# Substitutions in a minibinder against regX3

The target was the sensory transduction protein regX3 from Alphaproteobacteria: MIVHIVEDDRAVADALYIVLGELGYLPTVYSDGETFLAEATVSAKDIVLLDLGLPGMSGVDVAHQLNSRASAPRIIAISGKTRAGLNRHLRDLPDMPLLRKPLSMEALAEAVA

The starting design was a 70-residue minibinder: PDITRQQVVDAVKRLAPRSTIRWVDDALVVVVFAPLTPRQYDRLHDQALRLVRRAGGDRVVLISIKPPGQ

Folding the sequences together gives this model.
């Protein structure tokens, strides 16, 4: 099982990489949604930790494309915005955990478990 | 810059010995492998940020986690 980190802020991505590795996961990092979708090999057992605030292709668009697959991976969303401001954009997606920035590491560990 | 980037890493390592510390662009990433109270978190963040600015950086990404198996 691989945890795919899709995050444009390289310092945040590096911090997540360190934390997930320490928790015993196999993290990988992508800085944008387009590169992630084109280059990542994502199995159904994998986790995608997805920043919804990506520049370019939005995290919501990435989530839609992942969920259109026959065997979609588990998606955990990250956002700096409130749940209320995001929930109408997420109505057509399956329920997924949403972690707000600044990230609680307890919430992250619980979500990936 | 008043101090080097390596001097910042060394100084923050003395403040939080059980940590992983590295520069990513102009940010210092600090992951501490011990729980911090909110006051400890704020103090370490402020201390690290002052050092980061002296080295020409602009922010700190500080995370504390409980080590696995504790």
């Amino acid at each position: 099982m691989i945890v795919h980190i899709v995050e444009d802020d390289r310092a945040v991505a590096d911090a997540l990489y360190i934390v997930l590795g320490e928790l015993g996961y196999l993290p990988t990092v992508y800085s944008d949604g387009e590169t992630f979708l084109a280059e990542a090999t994502v199995s159904a057992k994998d986790i995608v930790l997805l920043d919804l605030g990506l520049p370019g292709m939005s995290g919501v668009d990435v989530a839609h494309q992942l969920n259109s697959r026959a065997s979609a991976p588990r998606i955990i969303a990250i956002s700096g915005k409130t749940r209320a401001g995001l929930n109408r954009h997420l109505r057509d997606l399956p329920d997924m955990p949403l972690l707000r920035k600044p990230l609680s590491m307890e919430a992250l560990a619980e979500a990936v478990a | 810059p008043d101090i080097t980037r390596q001097q910042v890493v060394d100084a923050v390592k003395r403040l939080a010995p059980r940590s992983t510390i590295r520069w990513v662009d102009d940010a210092l990433v600090v992951v501490v492998f011990a729980p911090l109270t909110p006051r400890q978190y704020d103090r370490l963040h402020d201390q690290a940020l002052r050092l980061v600015r002296r080295a020409g950086g602009d922010r700190v990404v500080l995370i504390s986690i409980k080590p696995p198996g504790q």

The site was a largely helical face of the target. Ala11, Ala15, Ile18, Val19 and Met105 formed a nonpolar patch, bordered by the charged Asp9, Arg10, Asp14 and Glu22. The binder covered it with three strands and adjoining loops.

Binding was never measured, and all structures and outcomes described here were computed. Each variant was made from the best design so far, called the parent, and compared with it.

1. R22P and V29M together were strongly disfavored by the calculation. In the parent, Arg22 on the first strand formed a salt bridge with target Asp14 and lay against Ile18, while Val29 on the second strand covered target Ala11 and Ala15. The variant could not be placed reliably. Proline removes the charge and suits strands poorly, and methionine needs more room, but their effects were not separated.

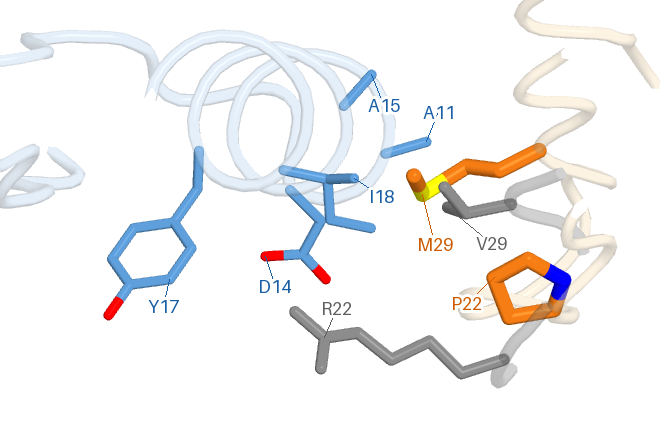
R22P and V29M, with old side chains in gray, new ones in orange, and target residues including Ala11, Asp14, Ala15 and Ile18 in blue. The close-ups each come from a single predicted structure, whose polar contacts are dashed; the description keeps to bonds found in a majority of the models.

2. V29F was predicted to destabilize the complex severely. Valine had sat against target Ala11 and Ala15, and with phenylalanine no dependable binding arrangement emerged. Such small target residues probably let the helix approach the sheet too closely to admit a ring.

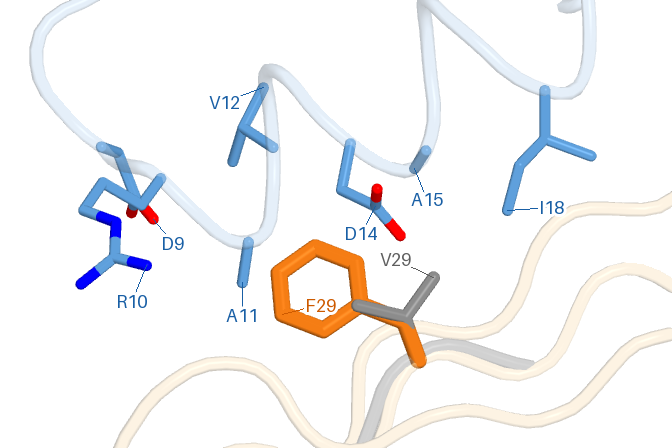
V29F, overlaid on the parent's pose, with target residues including Ala11, Val12, Asp14 and Ala15.

3. With R59F, predicted affinity fell sharply. Arg59 on the binder's third strand had formed a salt bridge with target Asp9, and the variant's position on the target was uncertain. Phenylalanine offers a carboxylate neither a positive charge nor a hydrogen bond, which may explain the loss.

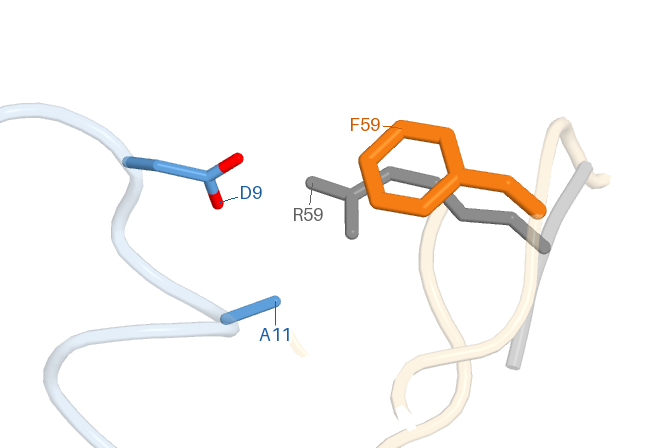
R59F beside target Asp9 and Ala11.

4. The predicted effect of V24R was negative. Val24 on the first strand had rested against target Arg10, Ala11 and Asp14, whereas the arginine's contacts could not be trusted. Although it might have paired with Asp14, its bulk and its charge near Arg10 plausibly cost more.

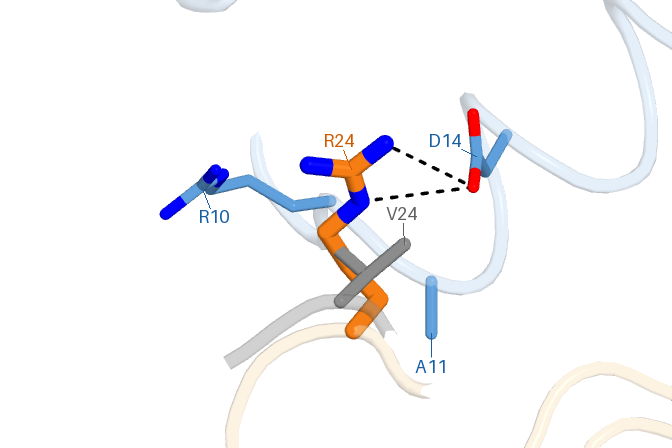
V24R with target Arg10, Ala11 and Asp14.

5. F33M left predicted affinity about where it was. This binder loop position lay against target Glu22 before and after, suggesting that a flexible nonpolar chain could stand in for the ring. The substitution was not carried forward.

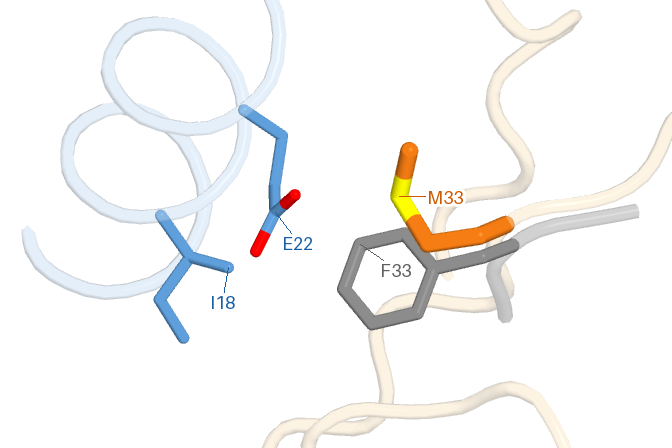
F33M near target Ile18 and Glu22.

6. The calculation disfavored R59S. The arginine that had paired with target Asp9 was gone, and no clear binding mode remained. Serine can donate a hydrogen bond, but it was probably too short to reach the carboxylate.

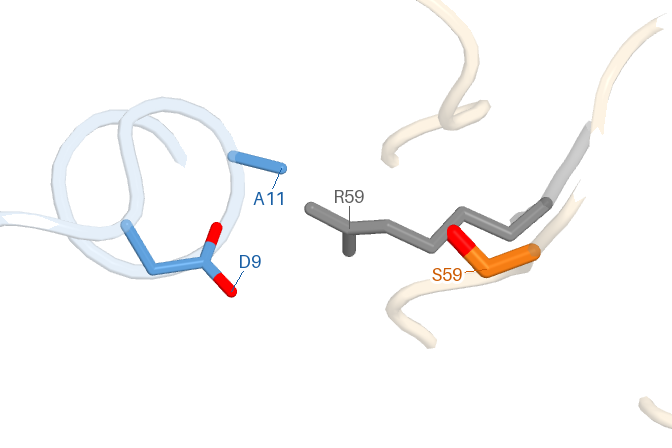
R59S with target Asp9 and Ala11.

7. R59E had a large negative predicted effect. It replaced the binder's salt-bridge partner for target Asp9 with another acid. Repulsion between the like charges was a likely cause, although the modelled complex was too uncertain to show it.

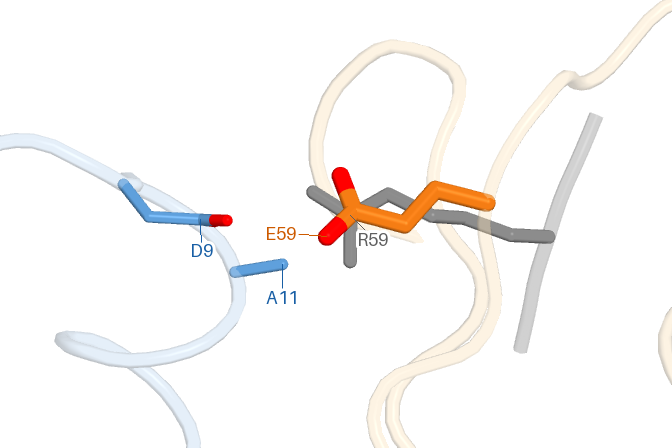
R59E near target Asp9 and Ala11.

8. Combining R59H with P68I was predicted to destabilize the complex greatly. Arg59 had paired with target Asp9, while Pro68, in a binder loop, had only grazed target Glu22. No reliable placement was found for the variant. A short, mostly neutral histidine would replace arginine poorly, in line with the earlier losses at position 59, but P68I may also have contributed.

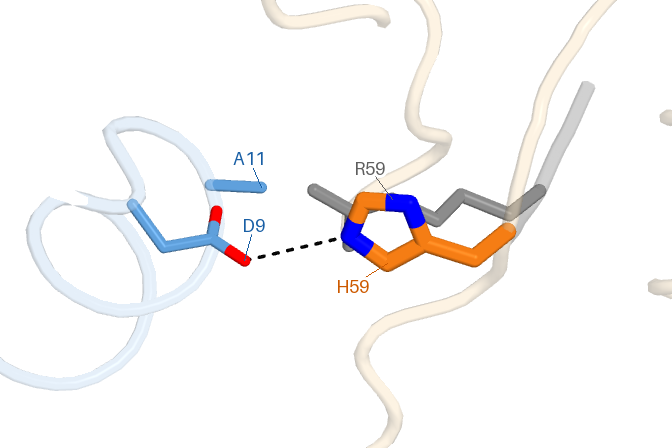
R59H alongside target Asp9 and Ala11.

9. With I63M, predicted affinity rose sharply. Ile63 on the third strand had touched target Ala15, Val19 and Met105, and methionine kept these while reaching Leu16. Elsewhere, binder Val31 gained contact with target Ala15, Phe33 with target Ile18, and Pro68 with target Leu23. The longer, unbranched chain apparently fitted the nonpolar patch better and let neighboring residues settle. This variant became the parent.

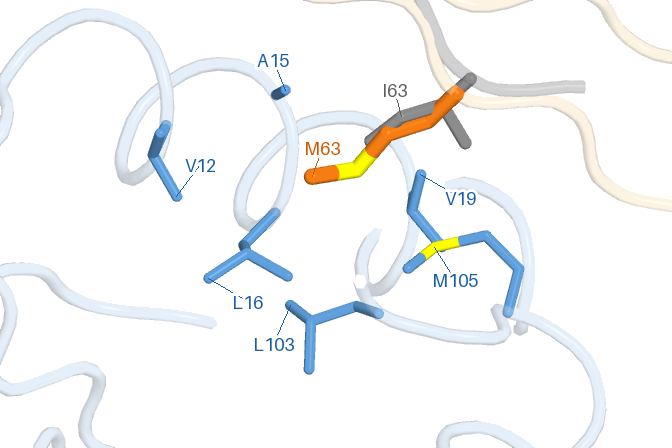
I63M among target Val12, Ala15, Leu16, Val19, Leu103 and Met105.

10. R59Y was roughly neutral in the calculation. In place of the salt bridge, tyrosine lay against target Asp9 and hydrogen-bonded to it. A long side chain ending in a donor may therefore be enough here. However, R59F had been tried before Met63 was present, so the difference could not be assigned to the hydroxyl alone. Arg59 was retained.

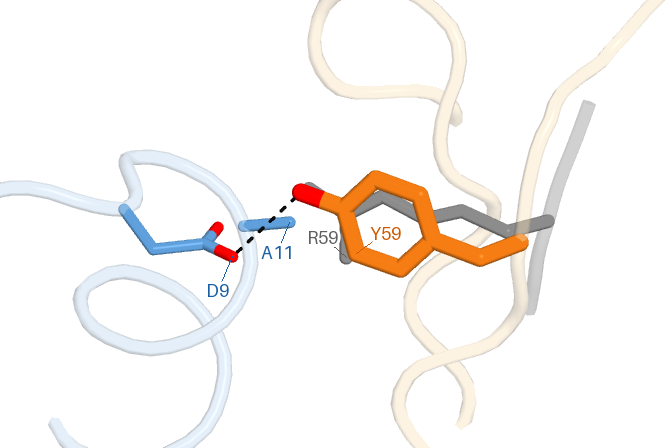
R59Y with target Asp9 and Ala11.

11. Q7E with S64A made no appreciable difference to predicted affinity. Position 7 in the binder's first helix had no persistent target contact in either form, and position 64 on the third strand only brushed target Met105 throughout. Both seemed peripheral to the interface, and neither substitution was kept.

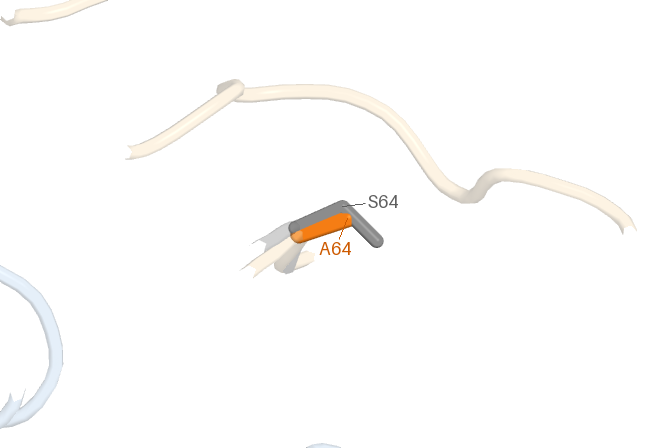
S64A, with no target residue near enough to be drawn.

12. The predicted effect of V24L was negligible. Leucine kept valine's contacts with target Arg10 and Asp14 but lost Ala11, while binder Val29 gained contact with Asp14. The position appeared to tolerate a somewhat larger aliphatic residue without benefiting from it, and valine stayed.

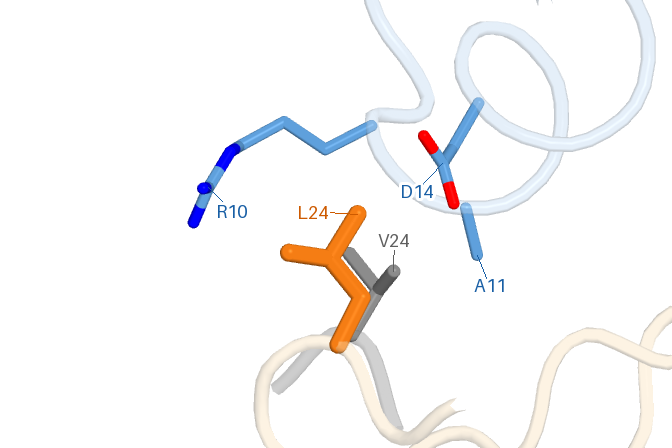
V24L beside target Arg10, Ala11 and Asp14.

13. T20V and V29I together were disfavored by the calculation. Position 20 on the first strand still met target Ile18, and position 29 still met Ala11 and Ala15. Farther away, binder Phe33 lost target Ile18 and binder Pro68 lost target Leu23, contacts that had arrived with Met63. Extra bulk at 29 might have shifted the sheet, though removing the threonine hydroxyl could also have mattered.

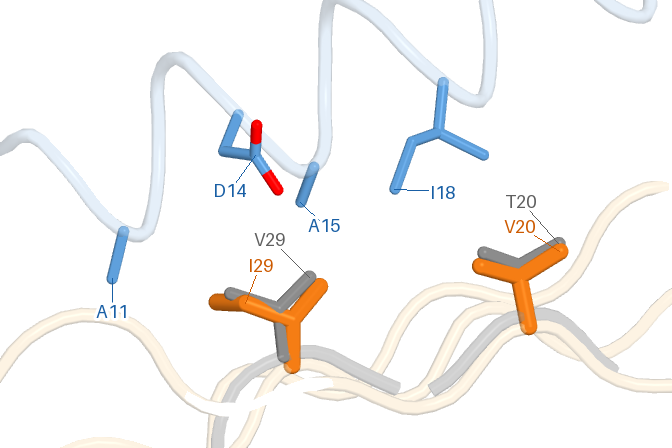
T20V and V29I with target Ala11, Asp14, Ala15 and Ile18.

14. V8A with P67L was predicted to stabilize the complex. Pro67 had only skimmed target Glu22, whereas leucine in this loop packed against it, and neighboring Pro68 gave up its own Glu22 contact. Position 8 in the first helix had no lasting target contact before or after. Leucine covering the glutamate's nonpolar stem was a plausible explanation, but neither substitution was tested alone. Both were carried forward.

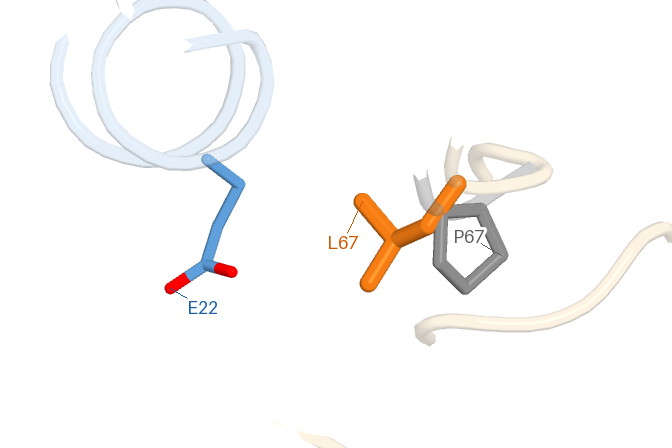
P67L next to target Glu22.

15. M63Y had a positive predicted effect. Tyrosine kept methionine's contacts with target Ala15 and Met105, gave up Leu16 and Val19, and reached Leu103 in a target loop. Its broad ring may have covered that side of the nonpolar patch more fully, and no hydrogen bond was evident to explain the gain. This variant became the parent.

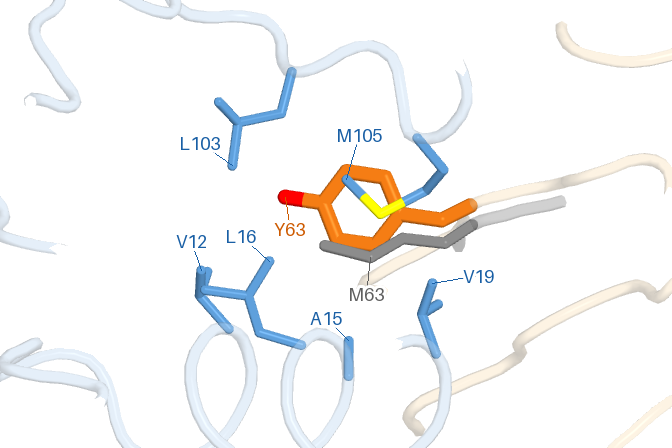
M63Y among target Val12, Ala15, Leu16, Val19, Leu103 and Met105.

16. When D25W was paired with Y63L, predicted affinity fell steeply. Asp25 in a binder loop had formed a salt bridge with target Arg10, and tryptophan merely lay against that residue. Leu63 still touched target Ala15 and Met105 but did not reach Leu103. The lost charge pair, the reduced nonpolar coverage or both could have been responsible.

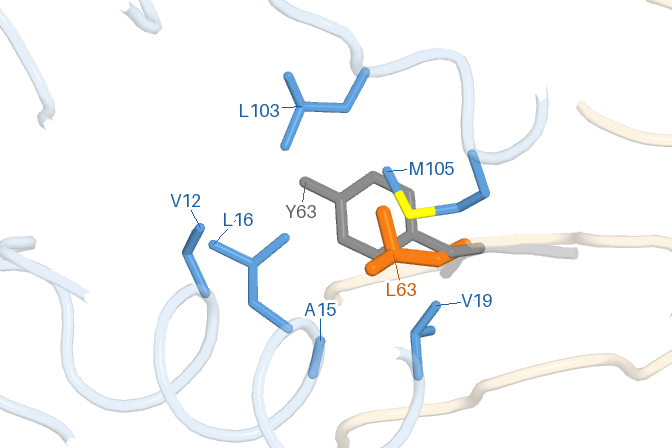
Y63L with target Val12, Ala15, Leu16, Val19, Leu103 and Met105.

17. F33N was predicted to destabilize the complex. Phenylalanine had rested on target Glu22, which asparagine scarcely reached. Binder Ile65 shifted from target Leu23 to Glu22, and Tyr63 gained contact with target Val19. Since methionine had been tolerated in an earlier parent, position 33 probably needed nonpolar bulk more than an aromatic ring. Phe33 was retained.

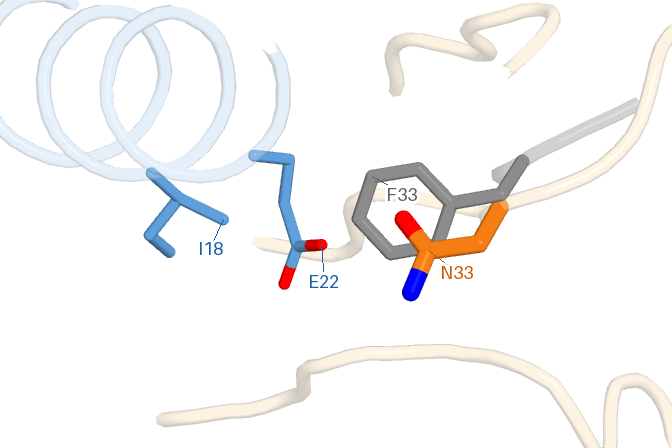
F33N near target Ile18 and Glu22.

The best design was variant 15, which differed from the start by V8A, I63Y and P67L and was strongly favored over it by the calculation: PDITRQQAVDAVKRLAPRSTIRWVDDALVVVVFAPLTPRQYDRLHDQALRLVRRAGGDRVVLYSIKLPGQ

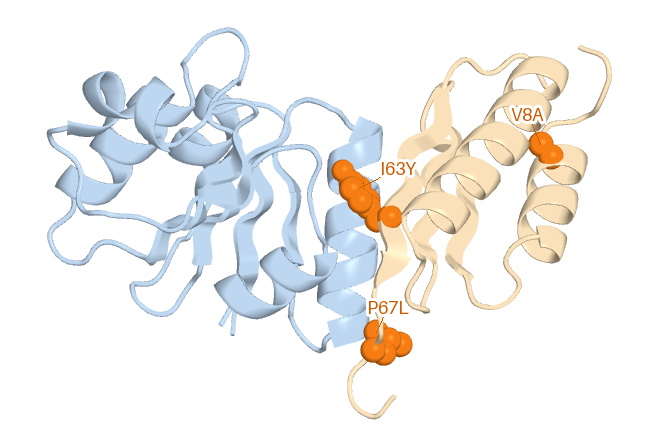
The final complex, with the target in pale blue, the binder in pale orange and the side chains that differ from the start as orange spheres.

The predictions favored a nonpolar sheet face matched in size to the target's surface. In the confidently modelled final interface, binder Val24, Val29, Val31 and Val61 covered the helix around target Ala11 and Ala15, while Thr20 and Val31 met target Ile18. Position 63 rewarded a different shape: methionine was favored over isoleucine, and tyrosine, reaching target Leu103, over methionine. Binder Ile65 added contact with target Leu23 and Met105.

At the charged rim, the favored design paired binder Arg59 with target Asp9, Arg22 with Asp14, and Asp25 with Arg10. Only position 59 was varied alone, and it appeared to need a long hydrogen-bond donor, either arginine or, in the Met63 parent, tyrosine. At the other end, sizable nonpolar residues at binder positions 33 and 67 lay against target Glu22, Pro68 met target Leu23, and Lys66 made a backbone hydrogen bond to target Glu106.

The predictions argued against a bulky ring at binder position 29, arginine at 24, a small polar residue at 33, and short, acidic or purely nonpolar residues at 59. Proline at 22, tryptophan at 25, leucine at 63 and methionine or isoleucine at 29 also warranted caution, although each appeared only in a disfavored pair of substitutions.